# Reshaping a nanobody against a WW domain-containing protein

A phenylalanine on a loop, flanked by two aspartates, is the most distinctive residue of the site examined here. It lies at the edge of a small β-sheet in the target, a WW domain-containing protein from Bilateria. The binder is a nanobody, and each variant is built on the running best and compared with it. Every structure and binding outcome described below is a computational prediction, not a measurement.

Target sequence: MGETCRELPLPPGWEEAVDFDGRVFYIDHNLQRTSWIDPRDRLTKPHTFADCISTELPIGWEEFRDSEHGIYYIDHLNQLNQREDPRQMWHCHQQKMLED

Starting nanobody: QVQLQESGGGLVQPGGSLRLSCAASGLTRSLGIRGWFRQAPGKEREFVAMIILSPGYTDYADSVKGRFTISRDNGKNTVYLQMDSLKPEDTAVYYCAAARLGIDNWLDESNYESWGQGTQVTVSS

Folding the sequences together gives this model.
Amino acid sequence: MGETCRELPLPPGWEEAVDFDGRVFYIDHNLQRTSWIDPRDRLTKPHTFADCISTELPIGWEEFRDSEHGIYYIDHLNQLNQREDPRQMWHCHQQKMLED
Amino acid sequence: QVQLQESGGGLVQPGGSLRLSCAASGLTRSLGIRGWFRQAPGKEREFVAMIILSPGYTDYADSVKGRFTISRDNGKNTVYLQMDSLKPEDTAVYYCAAARLGIDNWLDESNYESWGQGTQVTVSS
Repeated sequence: MGETCRELPLPPGWEEAVDFDGRVFYIDHNLQRTSWIDPRDRLTKPHTFADCISTELPIGWEEFRDSEHGIYYIDHLNQLNQREDPRQMWHCHQQKMLED
Repeated sequence: QVQLQESGGGLVQPGGSLRLSCAASGLTRSLGIRGWFRQAPGKEREFVAMIILSPGYTDYADSVKGRFTISRDNGKNTVYLQMDSLKPEDTAVYYCAAARLGIDNWLDESNYESWGQGTQVTVSS
């Protein structure tokens, strides 16, 4: 019992779907929208880079492994991709701020 | 780049039917949502219907529910709008549009990034 992981239910009016490439996304019938971001992430993932522990990525970010193109990072909130690890960019920016 | 081409518009009497088609070409896999919008003379363009190509979820404006049906072919490159029980107030230019998954509001035309040229539907006696 204590070792059983329970997945949170989706909020009312939400549904999980799969696109033609097998990627999971979410349909919000309340606001008539689709989202790549799991609505439960606000309860289960760090909200900012400052809140991340170890190798975590904050809400809205996804590490994507493509056998052809390697690892890259998707920022779903801004609809952008990048090859640079955003956690490392955050670390560099924090170090520059401390040097002042 | 996705290109959209509507067809099937025309003149029809009240109570009649028309079937619009929207053929998509180009990089269609990036745009998983299709929508139909319409614009009557002197009015703003308004939402009619949409389909999420996978899993096939559809939504309709209240004004057309029960009369219009959006569907897709097996290849997912063409969507259709079956319009039954047509009324004079359905007279408009009908536009097909496409959007990415992850958009904020599928009723909002500004979220659709590809558009057809439009096809005229006229319902009159």

Residues are numbered sequentially along each chain, without an antibody numbering scheme, and mutations always refer to the binder. Initially, CDR1 forms a salt bridge from R29 to target D21. CDR2 covers target F20 and the neighbouring strands, while CDR3 runs along the target from Q32 to W36.

## 1. Variant I103K

Binding-wise, the I103K variant is predicted to be improved. In CDR3, I103 uses its backbone to hydrogen-bond with target T34, whereas K103 merely grazes target R33, T34 and Q79. Binder L101 gains packing against T34. Lysine may suit a partly exposed position better than isoleucine, but the contacts do not clearly explain the gain. I103K is carried forward.

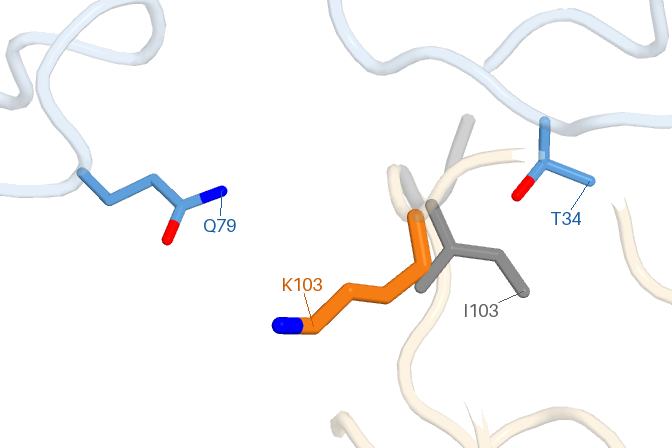
I103K beside target T34 and Q79, with the old side chain in gray, the new in orange and target residues in blue. The close-ups each come from a single predicted structure, whose polar contacts are dashed; the discussion ignores those that don't recur across predictions.

## 2. Variant L53F/Y57W/L107E

The L53F/Y57W/L107E substitutions sharply reduce predicted affinity for the target. In CDR2 of the running best, L53 rests on target F20 and Y57 hydrogen-bonds to target H29, while L107 of CDR3 lies against target Q32. The variant yields no reliable complex, so its contacts are unknown. The larger rings could crowd CDR2, or the new charge could be unwelcome. The variant is discarded.

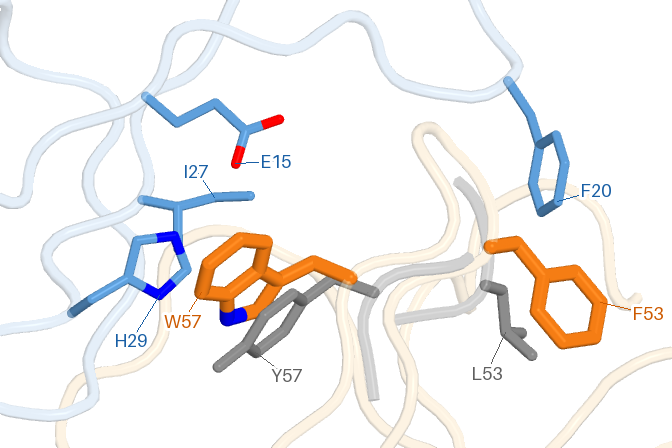
Y57W and L53F with target E15, F20, I27 and H29.

## 3. Variant L31Y/G32N/P55T

With L31Y/G32N/P55T, the modelled complex strengthens. Binder position 31 in CDR1 makes no lasting contact before or after, but its neighbour, previously uninvolved as glycine, now packs on target F20 as N32. In CDR2, P55 lies on target A17 and I27, whereas T55 meets target F25. Binder R29 also gains packing on F20, and Y57 on I27. Fuller enclosure of the F20 ring is a plausible cause, although no single mutation can be credited. All three are retained.

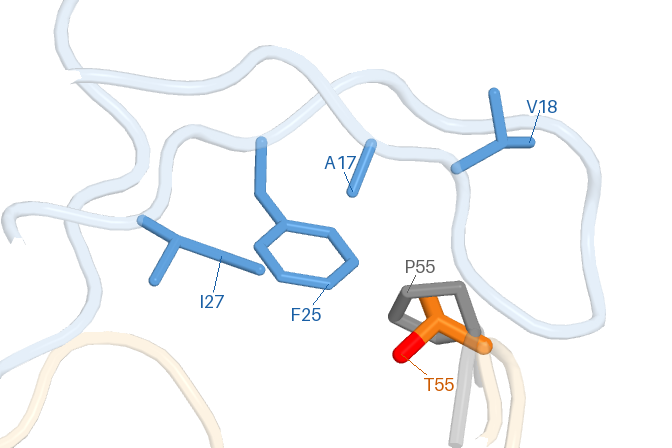
P55T among target A17, V18, F25 and I27.

## 4. Variant N32A/W106Y/L107V

With N32A/W106Y/L107V in place, the binder is expected to underperform the running best. A32 only brushes target F20, and framework residue N74 also loses contact with that ring. In CDR3, Y106 preserves the backbone hydrogen bond to target Q32 but does not reach target I27 as tryptophan does. V107 still touches Q32. Binder S54 shifts its hydrogen bond from the target V18 backbone to D19, on which binder L101 now packs. Smaller side chains probably leave hydrophobic surface less well covered, and the mutations are dropped.

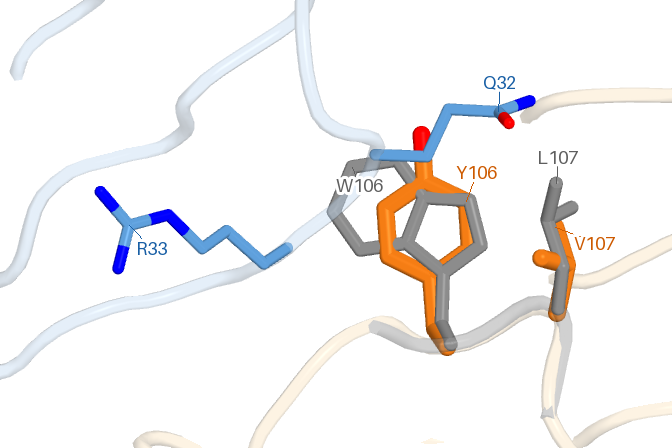
W106Y and L107V beside target Q32 and R33, with the earlier binder superimposed on the new pose.

## 5. Variant R29F/L53Y/L107Y

Predicted binding of the target deteriorates after R29F/L53Y/L107Y. The new rings keep the packing of their predecessors, F29 and Y53 on target F20 and Y107 on target Q32. Phenylalanine, however, cannot reproduce arginine's salt bridge to target D21 or its hydrogen bond to the F20 backbone. Binder D59 loses its hydrogen bond to Q32, Y57 leaves target I27, and N74 leaves F20. New contacts from binder N32 and L101 to target D19 apparently do not compensate, so the running best stands.

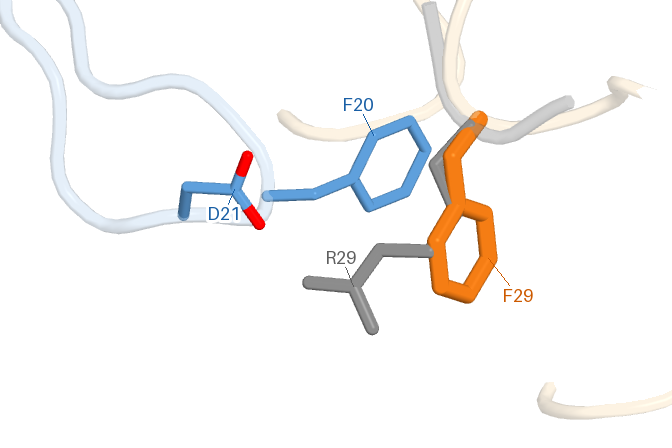
R29F next to target F20 and D21.

## 6. Variant R29S/N32S/S54T

The R29S/N32S/S54T variant is impaired in its computed binding. S29 is too short to bridge to target D21 and scarcely reaches target F20. S32 trades packing on F20 for a hydrogen bond to target D19. In CDR2, T54 still lies against D19 and F20 but lacks serine's hydrogen bond to the target V18 backbone. Binder L101 gains contact with D19, while Y57 loses target I27. As in the two preceding variants, added contact with D19 seems a poor exchange for the grip around F20. None of these mutations is kept.

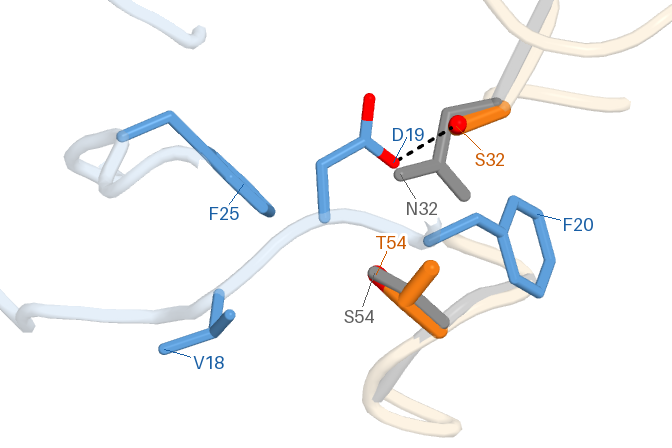
S54T and N32S with target V18, D19, F20 and F25, the earlier binder overlaid on the new pose.

## 7. Variant I52T/S54N/L107F

The I52T/S54N/L107F substitutions greatly lower the expected affinity, and the binder can no longer be placed with confidence. In the running best, I52 of CDR2 covers target F25 and I27, S54 fits against the target's V18–F20 segment, and L107 touches target Q32. Threonine offers the hydrophobic patch less nonpolar surface, and asparagine may not fit where serine does. Neither explanation is tested separately, and the variant is set aside.

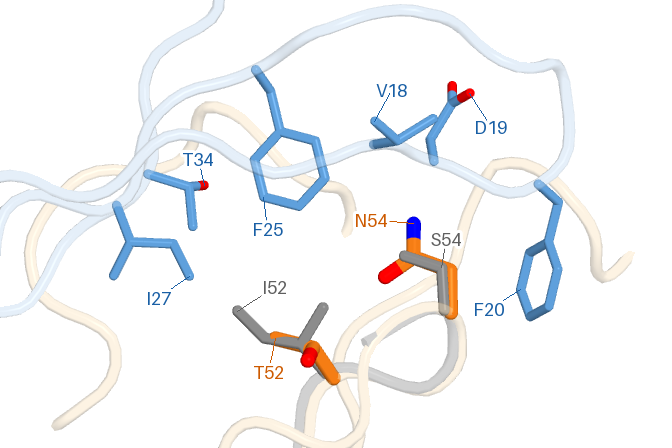
S54N and I52T laid onto the earlier design's pose, with target V18, D19, F20, F25, I27 and T34.

## 8. Variant E109P

After E109P, the predicted complex stays about as strong as before. Neither residue at this CDR3 position engages the target consistently, which probably explains why losing a charge and constraining the backbone matter so little. The running best keeps E109.

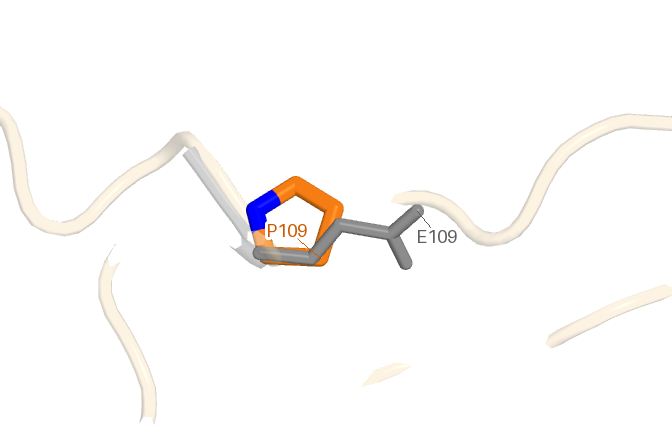
E109P, with the earlier binder superimposed on the new pose and no target residue near enough to draw.

## 9. Variant S54G/G102L/W106N

Carrying S54G/G102L/W106N, the binder is predicted to fall far below the running best. No dependable binding geometry emerges. Glycine removes the S54 hydroxyl from beside the target V18 backbone, and asparagine removes the large ring that spans target I27, Q32 and R33. Leucine adds bulk in CDR3 where the G102 backbone hydrogen-bonds to target T34. Any of these could be responsible, and all are discarded.

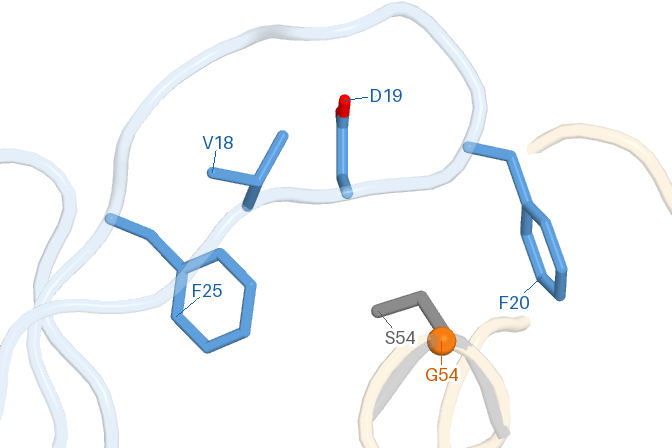
S54G laid onto the earlier design's pose, beside target V18, D19, F20 and F25.

## 10. Variant S110K

Modelled binding remains comparable after S110K. Like its CDR3 neighbour, this position has no persistent contact with the target in either form, so the added positive charge appears to find no partner there. S110 is retained.

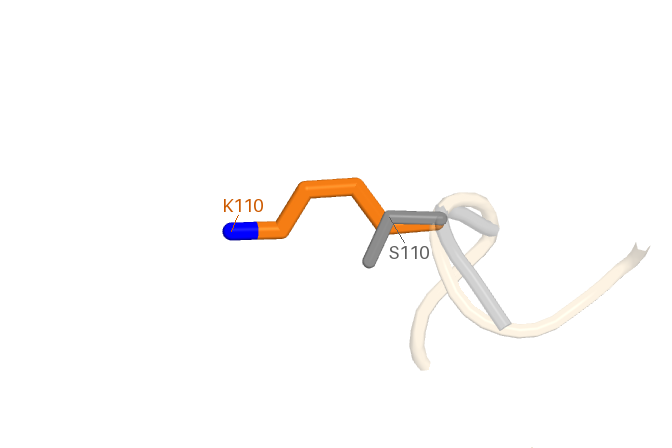
S110K, with the earlier binder overlaid on the new pose and no target residue within drawing distance.

## 11. Variant Y57T/D104E/N105T

In terms of predicted binding, the Y57T/D104E/N105T variant is improved. T57 keeps packing on target I27 but gives up tyrosine's contacts with target H29. In CDR3, E104 remains peripheral, just touching target R33. Where N105 only skims the surface, T105 hydrogen-bonds to the backbone of target L31 and Q32. This anchoring is the likeliest source of the gain, though it is not isolated, and the H29 contact appears dispensable. The variant becomes the running best.

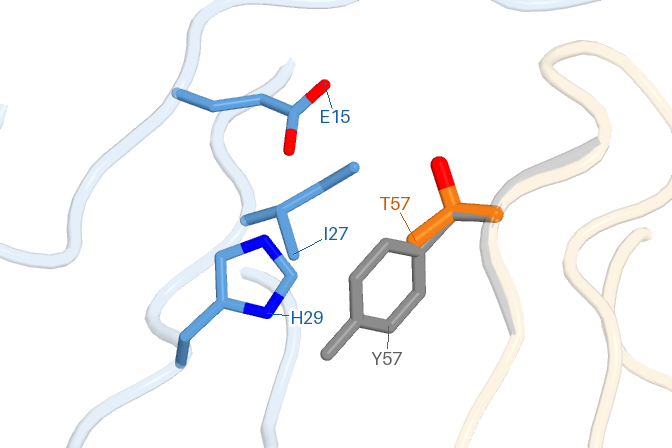
Y57T with target E15, I27 and H29, the earlier binder superimposed on the new pose.

## 12. Variant R29L/D59Q/G102L

The R29L/D59Q/G102L substitutions severely reduce computed affinity, leaving the arrangement of the complex uncertain. Leucine cannot form the R29 salt bridge to target D21, and glutamine neutralizes D59, the CDR2 partner of target Q32. G102L again appears in a heavy loss, which suggests little room beside target T34, although it is never tested alone. The running best is unchanged.

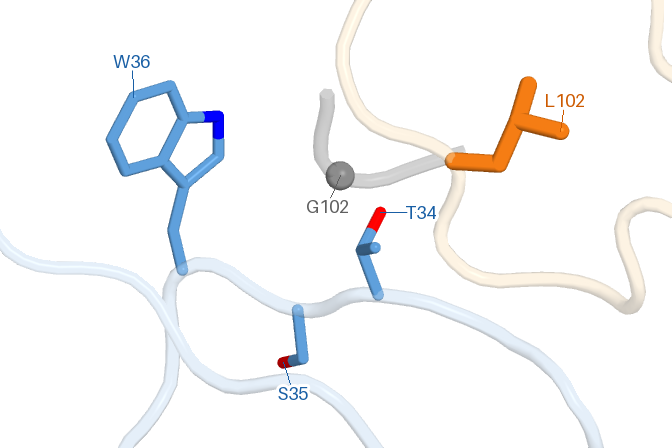
G102L alongside target T34, S35 and W36.

## 13. Variant R29N/T105Q/W106L

Owing to R29N/T105Q/W106L, the predicted complex weakens greatly. N29 still packs on target F20 but forms no salt bridge to target D21, and Q105 loses threonine's hydrogen bonds. L106 retains the backbone bond to target Q32 and contact with R33, but no longer packs on target I27, Q32 or T34. Binder L101 also loses its hydrogen bond to target W36. A new salt bridge from binder E104 to R33 and a backbone bond from K103 to T34 apparently cannot offset these losses. The variant is dropped.

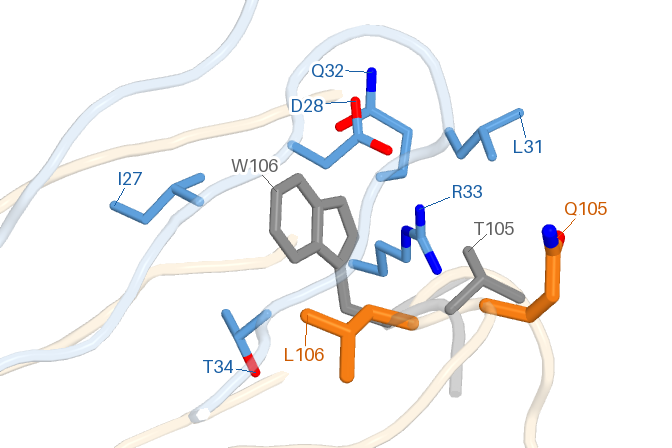
W106L and T105Q with target I27, D28, L31, Q32, R33 and T34.

## 14. Variant L107K

With L107K in place, the binder roughly matches the running best in predicted affinity. Lysine packs on target Q32 as leucine does, presumably through its aliphatic stem. Hydrogen bonds from binder D59 to Q32 and from T105 to the target L31 backbone disappear at little apparent cost, so neither seems essential. L107 stays.

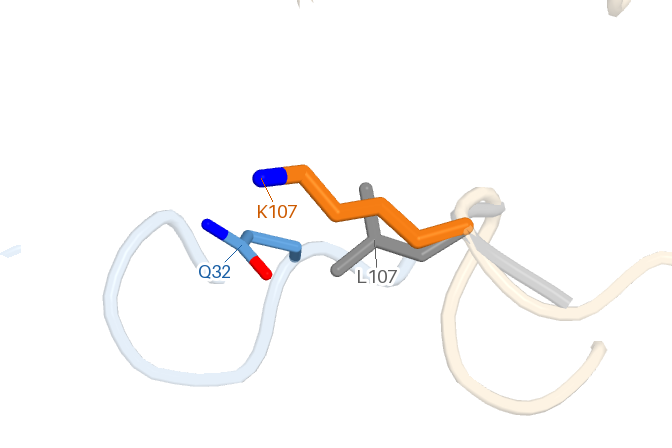
L107K against target Q32.

## 15. Variant I33S/L53H/D59Q

Expected binding deteriorates drastically after I33S/L53H/D59Q, and no trustworthy model of the complex results. I33 of CDR1 hardly contacts target T34, so any effect of serine may arise through the nanobody's own packing. Histidine puts a polar ring where L53 meets target F20, and D59Q again alters the partner of target Q32. The cause remains unresolved, and the mutations are not kept.

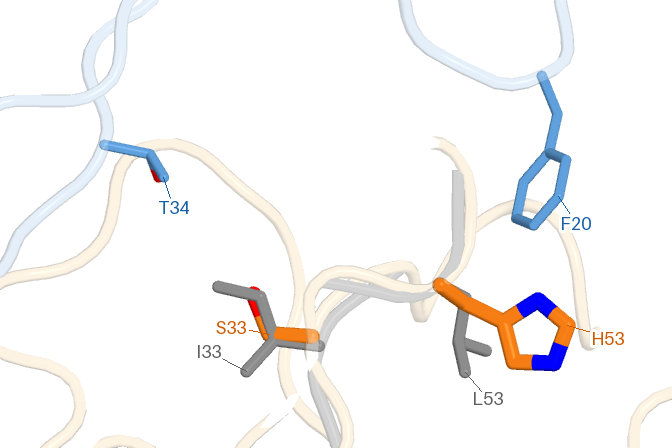
L53H and I33S with target F20 and T34.

## 16. Variant L53W/W106R/L107M

Binding-wise, the L53W/W106R/L107M variant is predicted to be severely impaired, with no well-defined docking position. Tryptophan may be too bulky where L53 meets target F20, whereas methionine is a mild change beside target Q32. Arginine replaces the W106 ring with a positive charge near hydrophobic target I27 and positively charged R33, probably a poor match for both. The variant is discarded.

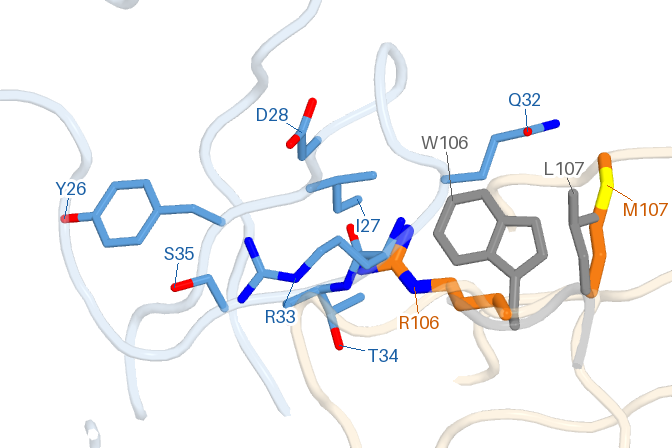
W106R and L107M laid onto the earlier design's pose, with target Y26, I27, D28 and Q32 to S35.

## What the predictions favor

The best design is variant 11, which carries L31Y/G32N/P55T/Y57T/I103K/D104E/N105T. Its interface is modelled with confidence, and it is predicted to bind far better than the starting nanobody.

Final nanobody: QVQLQESGGGLVQPGGSLRLSCAASGLTRSYNIRGWFRQAPGKEREFVAMIILSTGTTDYADSVKGRFTISRDNGKNTVYLQMDSLKPEDTAVYYCAAARLGKETWLDESNYESWGQGTQVTVSS

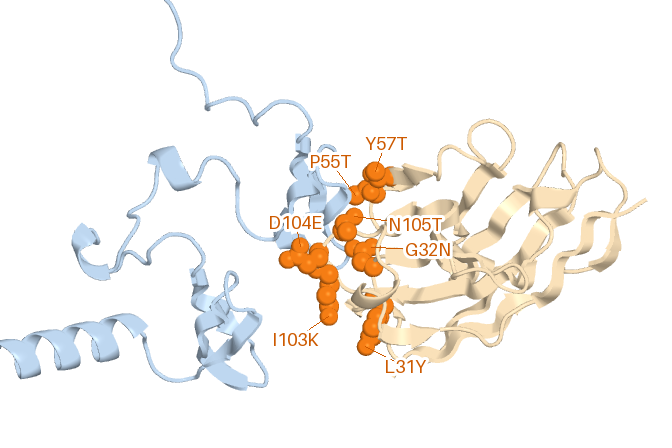
The whole final complex, with the target pale blue, the binder pale orange and side chains that differ from the start as orange spheres.

At the target's F20 loop, the predictions favor enclosing the ring with binder R29, N32, L53, S54 and N74. Arginine supplies both packing and a positive charge for target D21, leucine a moderately sized hydrophobic surface, and serine a small hydrogen-bonding partner for the target V18 backbone.

On the sheet, they favor covering target I27 with binder I52, T57 and the broad ring of W106, and target F25 and W36 with hydrophobic L101. Along the target's L31–W36 stretch, they favor hydrogen bonds from the backbones of L101, G102 and W106, and from the short polar side chain of T105. Binder D59 and L107 flank target Q32, although lysine is tolerated at 107. The substitutions tried at noncontacting positions 109 and 110 make little difference.

The changes to avoid are loss of the arginine at 29 or the tryptophan at 106, rings at 53, replacement of S54, and bulk at 102. Each accompanies weaker predicted binding whenever it is tried, but always alongside other mutations, so its individual weight remains an inference.